# Fitting a helical minibinder to a YmaF family protein

How can a small, mostly helical protein grip a surface built from strands and loops? On this target, a YmaF family protein from Eubacteriales, the site mixes aromatic rings with glycines and small polar residues. A binder must cover the nonpolar patches while satisfying any polar groups it shields from water.

Target sequence: MYARNKQPDHDQRPHVHEYRNETSVDDRHRHRMEGITGPVVQVGNSHIHYLCGSTSFDDGHRHFYTDYTGPARYSRDDSHFHEYNGYVAHAGDPLHVHKYHDKTGPAIYSHFY

Starting minibinder, 66 residues: DPREEFVEALKEIMPEMAKHMDEEGLDLFFEMAIYLYPILTGEKIEPEKMTKENFKKFLKAFKKIQ

In silico complex, binder last:
């Protein structure tokens, strides 16, 4: 039997994060981004998550997005979050993009058998 | 092949998203679908047994949280 220990910079438990943000204002509007990330992707002694989806419907359109978060950032209570930033895909008339930059919520753990 | 089933489901339920994704994106979204399926649908199923109808159920739930 192996004792399970959490490394300082690595969460070995399977999990995902919720995220919610508003994009930059461009073309006189903005959109909401909201969803759940993919599972852990290990990178060195940390991890990142994939995220994809479409924005809220505003100004007659949506924007698609795909991205990776940055590495885990741990808080005082050993919970963690990830920063993420980027651009949504072009859409709208005239064609445009929006920027986003925010933090995920805390980890949502699940047990898979 | 569950990956092919997923891509077919994606093209039916979220055609604009499917057009946006390259092969790497499709691989990542497929892995995401496998992982999140029980969380979003409340059902457990072995990944190798998942069909297009399972993936369509996932994608409909996924769209609702967007």
């Amino acid at each position: 039997m192996y004792a399970r220990n959490k490394q300082p910079d690595h969460d070995q438990r399977p999990h995902v994060h919720e995220y919610r943000n508003e994009t930059s204002v461009d073309d006189r509007h903005r959109h909401r981004m909201e969803g759940i990330t993919g599972p852990v992707v290990q990178v060195g002694n940390s991890h990142i998550h994939y995220l994809c989806g479409s924005t809220s419907f505003d100004d007659g359109h949506r924007h698609f997005y795909t991205d990776y978060t940055g590495p885990a950032r741990y808080s005082r209570d050993d919970s963690h979050f990830h920063e993420y930033n980027g651009y949504v895909a072009h859409a709208g008339d005239p064609l445009h993009v929006h920027k986003y930059h925010d933090k995920t919520g805390p980890a949502i753990y699940s047990h898979f058998y | 092949d569950p990956r092919e089933e997923f891509v077919e489901a994606l093209k039916e339920i979220m055609p604009e998203m499917a057009k946006h994704m390259d092969e790497e994106g499709l691989d990542l979204f497929f892995e995401m679908a496998i992982y999140l399926y029980p969380i979003l649908t409340g059902e457990k199923i072995e990944p190798e047994k998942m069909t297009k109808e399972n993936f369509k159920k996932f994608l409909k739930a996924f769209k609702k949280i967007q």

Every structure and binding outcome here is a computed prediction, with no measurement behind it.

At the start, binder helix 2 gathers around target Phe64. Helix 3 stretches from target Tyr50 past Val16 to Phe112, and helix 4 meets target Ile36 and Cys52. Each design modifies the running best, initially this starting sequence, and is compared with it.

## 1. Y35V

Y35V scores level with the starting design, so tyrosine stays. In helix 3, binder Tyr35 lies against target Pro14, His15, Val16 and Pro39 and hydrogen-bonds to the His15 backbone. Valine, short and lacking a hydroxyl, reaches only target Pro39 and Tyr113. New contacts elsewhere may compensate, including a backbone hydrogen bond from binder Gln66 to target Arg32.

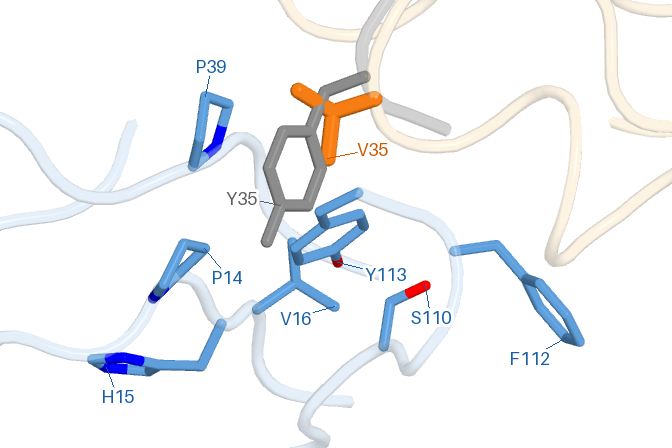
Y35V near target Pro14, His15, Val16, Pro39 and Tyr113, with the old side chain gray, the new one orange and target residues blue. Only one of the repeated predictions is pictured each time, with dashes for its possible hydrogen bonds; the description keeps to bonds found in a majority of the models.

## 2. K44Y

The predicted effect of K44Y is positive, and this design becomes the running best. In the binder's strand, Lys44 rests against target Tyr113, whereas Tyr44 meets target Phe112. Target Tyr113 now hydrogen-bonds with the backbone of binder Ile34 and Tyr35 and also lies against Tyr35. An aromatic partner for Phe112 plausibly helps settle this end of the target against helix 3.

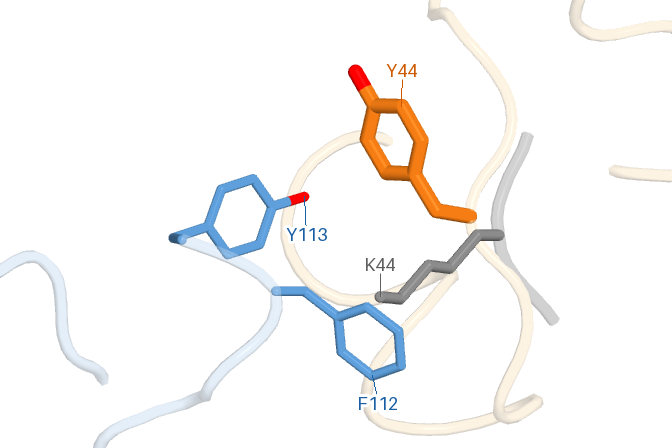
K44Y beside target Phe112 and Tyr113.

## 3. E16L+M32N+E43M

E16L+M32N+E43M scores far below the running best and is dropped. Beforehand, binder Glu16 in helix 2 touches target Phe64, Met32 in helix 3 covers target Gly38, Tyr50 and Cys52, and Glu43 in the strand grazes target Phe112. The variant cannot be placed reliably, so its contacts are unknown. A short, polar asparagine seems ill suited to the patch that methionine covers, but no substitution is tested alone.

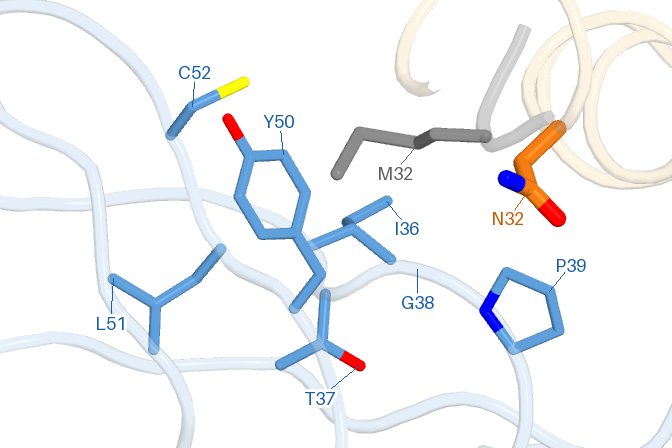
M32N overlaid on the earlier design's pose, near target Thr37, Gly38, Tyr50 and Cys52.

## 4. H20V+I34Y+I65Y

H20V+I34Y+I65Y has a large negative predicted effect and is set aside. In helix 2, Val20 loses the contact that histidine makes with target Phe64. Tyr34 in helix 3 keeps the backbone hydrogen bond to target Tyr113. In helix 4, binder Tyr65 stays on target Ile36, adds Gly35 and hydrogen-bonds to Glu18, while binder Gln66 loses its bond to the target Glu34 backbone. Uncovering Phe64 may be costly, though either new tyrosine could also contribute.

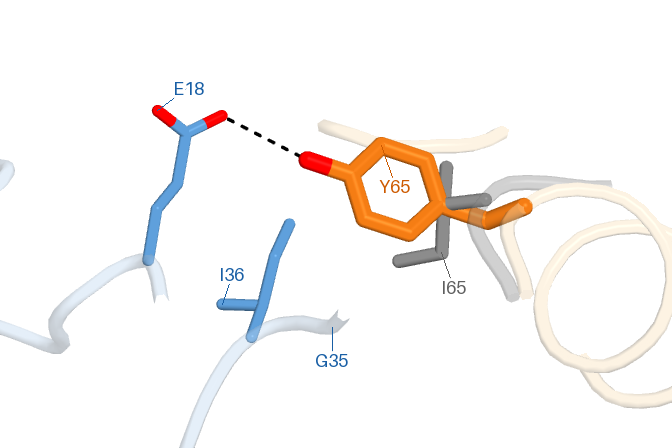
I65Y with target Glu18, Gly35 and Ile36.

## 5. L28P

With L28P, the design scores above the running best and replaces it. Binder Leu28 in helix 3 touches target Tyr50 and Tyr68. Proline keeps only Tyr50, which gains a hydrogen bond with the backbone of binder Gly25. Proline often disrupts helices, but here its rigid ring may favor a local backbone shape that suits the target.

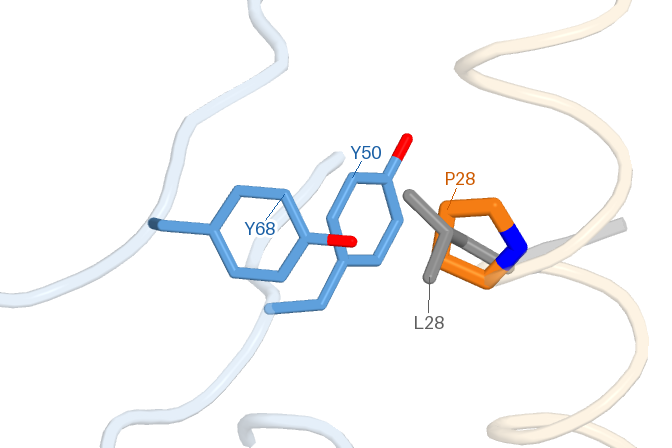
L28P beside target Tyr50 and Tyr68.

## 6. I13V+M21L+I65L

The predicted effect of I13V+M21L+I65L is neutral, and none of these substitutions is retained. Position 13 in helix 1 has no persistent target contact with either residue. In helix 2, Met21 lies against target Cys52 and Thr66, while leucine only brushes Tyr50 and Thr66. Binder Leu65 meets target Ile36, as isoleucine does. These conservative hydrophobic exchanges appear tolerated together, although opposing effects could cancel.

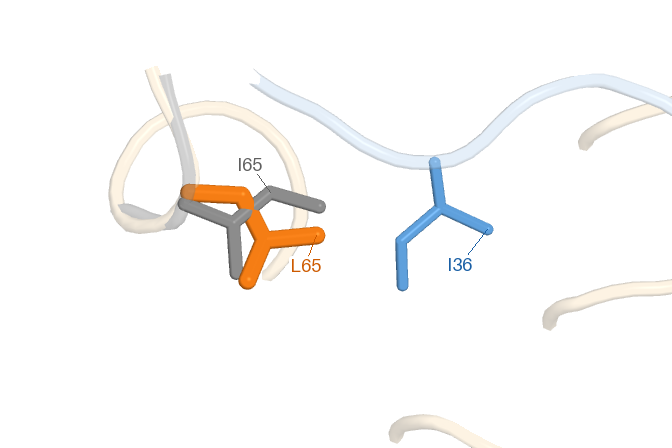
I65L next to target Ile36.

## 7. E48S

E48S scores about the same as the running best, which stays in place. Neither glutamate nor serine in this binder loop makes lasting contact with the target, which probably explains why removing the charge matters little.

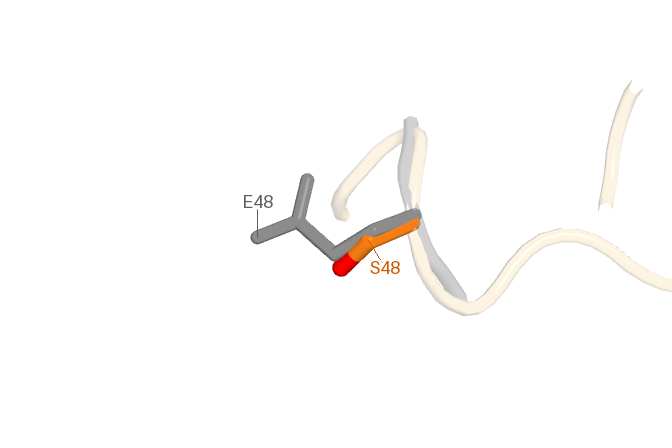
E48S, with no target residue near enough to show.

## 8. D1G+H20F+F62Y

D1G+H20F+F62Y scores above the running best, and all three substitutions carry forward. Binder position 1 remains off the interface. Where His20 touches only target Phe64, Phe20 also reaches target Tyr65, Thr66 and Ala89. In helix 4, Phe62 rests on target Cys52, whereas Tyr62 hydrogen-bonds to the backbone of target Ile36 and Cys52.

Binder Glu24 also gains contact with target Thr66, while losses include the bond from binder Gly25 to target Tyr50. Broader nonpolar coverage and a hydroxyl that satisfies target backbone are both plausible benefits, but this design cannot separate them.

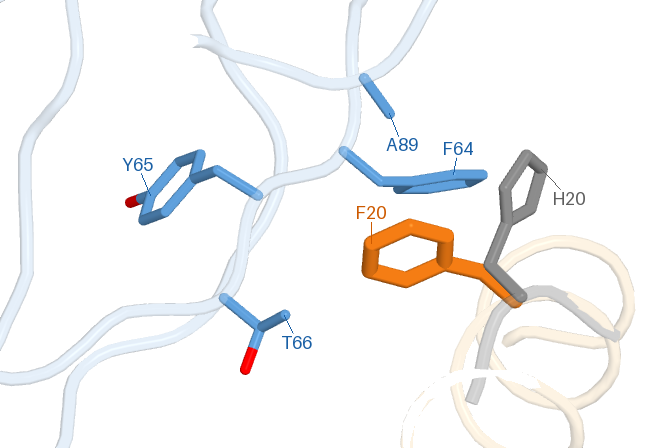
H20F among target Phe64, Tyr65, Thr66 and Ala89.

## 9. P28V

For P28V the predicted effect is negative, so proline remains. Both residues touch target Tyr50, and that contact does not explain the difference. Elsewhere some contacts appear, but binder Glu24 leaves target Thr66 and binder Tyr62 loses its bond to target Ile36. This fits the idea that proline acts through backbone geometry, in a way that neither leucine nor valine reproduces.

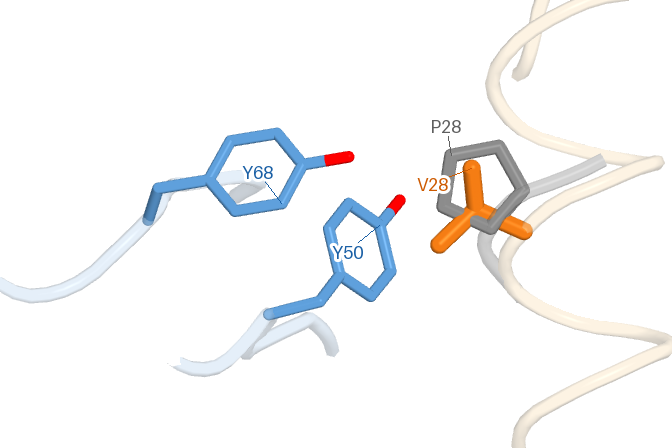
P28V beside target Tyr50 and Tyr68.

## 10. G42L

G42L scores far below the running best and is discarded. Binder Gly42, in the loop between helix 3 and the strand, only skims target Phe112, and the leucine variant yields no dependable model of the complex. Glycine permits backbone angles and tight spaces that other residues tolerate poorly, and this loop may need that freedom.

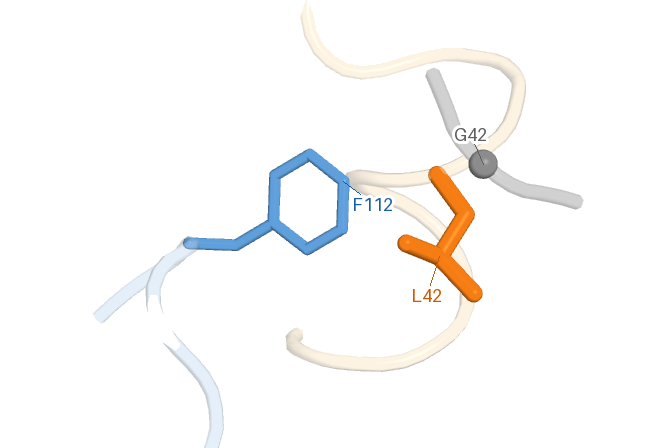
G42L superimposed on the earlier design's pose, beside target Phe112.

## 11. F29V+Y35I+I39S

The predicted effect of F29V+Y35I+I39S is strongly negative, leaving the running best unchanged. All three positions lie in helix 3. Val29 still meets target Tyr50 and Cys52, with a smaller side chain. Ile35 keeps target Pro39 and Tyr113 but gives up Pro14, Val16 and the hydrogen bonds to His15 and Tyr113. Ser39 loses isoleucine's contact with target Ser110.

Thinning so much of this helix face probably removes useful nonpolar burial. Since Y35V is neutral in the starting background, the loss of tyrosine cannot be assumed to explain the result alone.

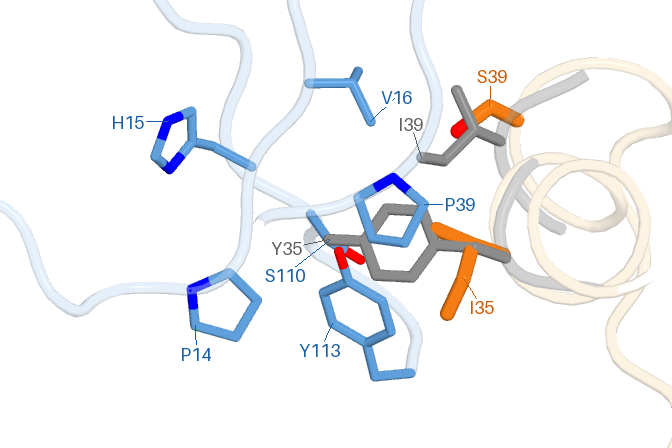
Y35I+I39S with target Pro14, His15, Val16, Pro39, Ser110 and Tyr113.

## 12. E43P

E43P scores below the running best and is not kept. The faint contact between binder Glu43 and target Phe112 disappears, and binder Met32 leaves target Tyr50, although binder Met21 regains target Cys52. Proline restricts the backbone and lacks an amide hydrogen, so it may distort the strand that carries Tyr44.

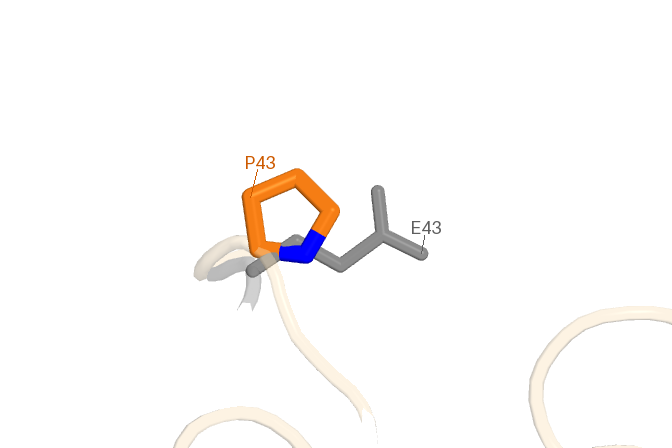
E43P, with no target residue close enough to appear.

## 13. G42W

G42W has a large negative predicted effect, and glycine stays. The light touch of binder Gly42 on target Phe112 gives way to a complex too uncertain to interpret. Since both leucine and tryptophan fare poorly, the loop seems to need glycine's small size or flexibility, though small replacements are untested.

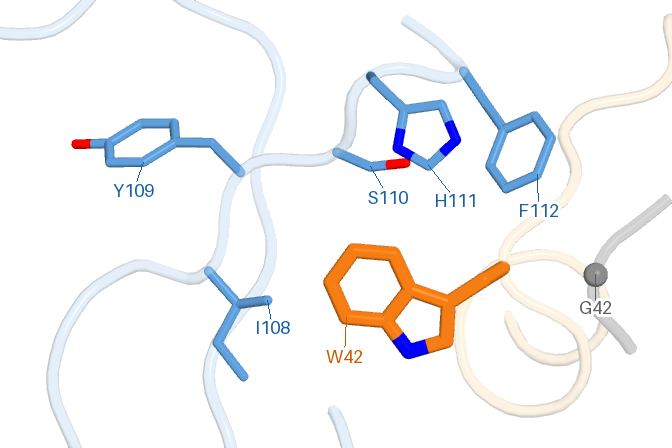
G42W placed on the earlier design's pose, near target Ile108 through Phe112.

## 14. Y44G

With Y44G the design scores below the running best, so Tyr44 is retained. Removing the ring ends this position's contact with target Phe112, and binder Tyr35 and Pro38 both lose touch with target Tyr113. Tyrosine is thus preferred to both lysine and glycine, supporting the inference that its ring organizes contacts with these neighboring target aromatics.

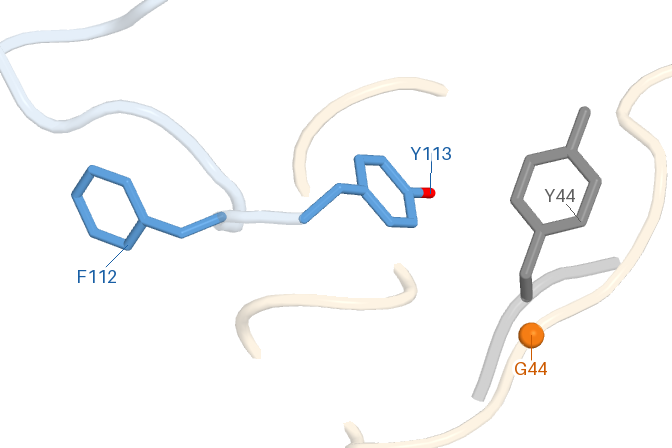
Y44G beside target Phe112 and Tyr113.

## 15. I39P

The predicted effect of I39P is negative, and isoleucine stays. In helix 3, the new proline trades target Ser110 for Tyr113. Binder Tyr44 leaves target Phe112, and binder Ile34 and Tyr62 lose their hydrogen bonds to target Tyr113 and Ile36, respectively. A proline this far along the helix probably disturbs its backbone hydrogen bonding and shifts other contacts.

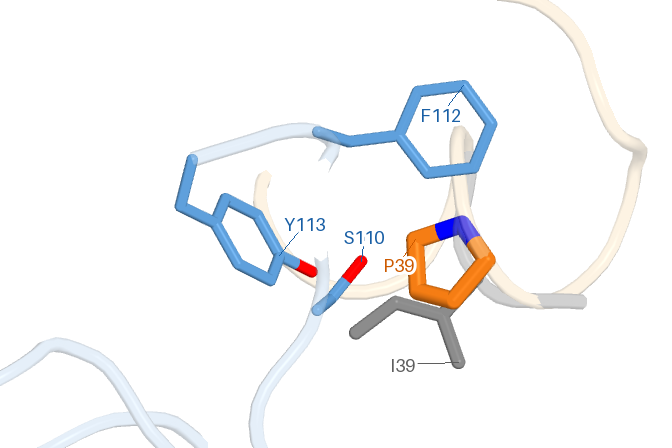
I39P near target Ser110, Phe112 and Tyr113.

## 16. F20L

F20L scores far below the running best and is not adopted. Leucine keeps target Phe64 but no longer reaches target Tyr65, Thr66 or Ala89, and binder Glu24 also leaves Thr66. The bond from binder Gly25 to target Tyr50 returns without rescuing the design. This single substitution isolates the value of Phe20 and suggests that the patch calls for a broad, flat ring as well as hydrophobicity.

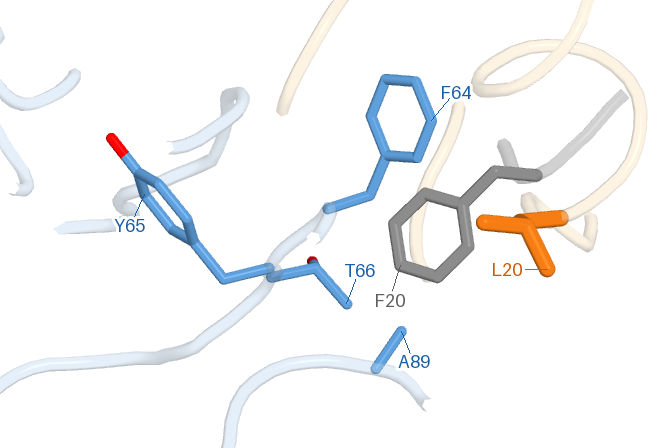
F20L among target Phe64, Tyr65, Thr66 and Ala89.

## What this target wants from a binder

The overall best is design 8, which carries D1G+H20F+L28P+K44Y+F62Y. It scores far above the start, and its interface is predicted with confidence.

Final sequence: GPREEFVEALKEIMPEMAKFMDEEGLDPFFEMAIYLYPILTGEYIEPEKMTKENFKKFLKAYKKIQ

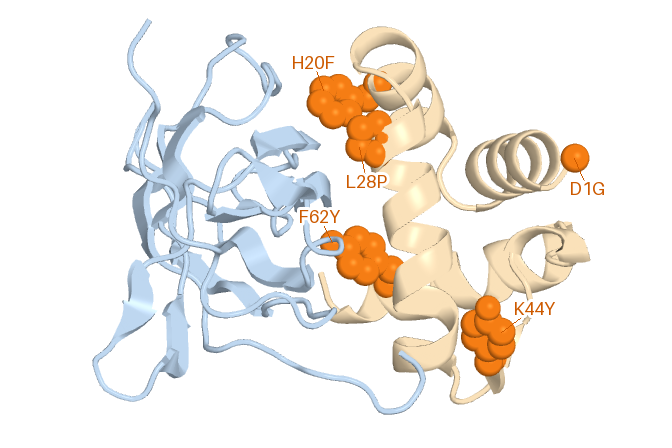
The final complex, with the target pale blue, the binder pale orange and side chains that differ from the start as orange spheres.

The predictions favor aromatic side chains at two separate patches: binder Phe20 on the surface around target Phe64, and binder Tyr44 against target Phe112. They also favor Pro28 beside target Tyr50. Each of these preferences has support from single substitutions.

Less directly, they favor a substantial nonpolar face on helix 3, with Phe29 and Met32 over target Tyr50 and Cys52 and Ile39 at target Ser110, together with binder Tyr62 hydrogen-bonding to target backbone. Binder Tyr35 makes extensive contacts, yet valine is tolerated there in the starting design. Binder position 48 accepts serine, and positions 13, 21 and 65 accept conservative exchanges as a group.

The predictions disfavor bulky residues in place of binder Gly42, proline at 39 or 43, and loss of the ring at 20 or 44. Combinations that make the contact face of helix 3 smaller and more polar are also predicted to bind much less well.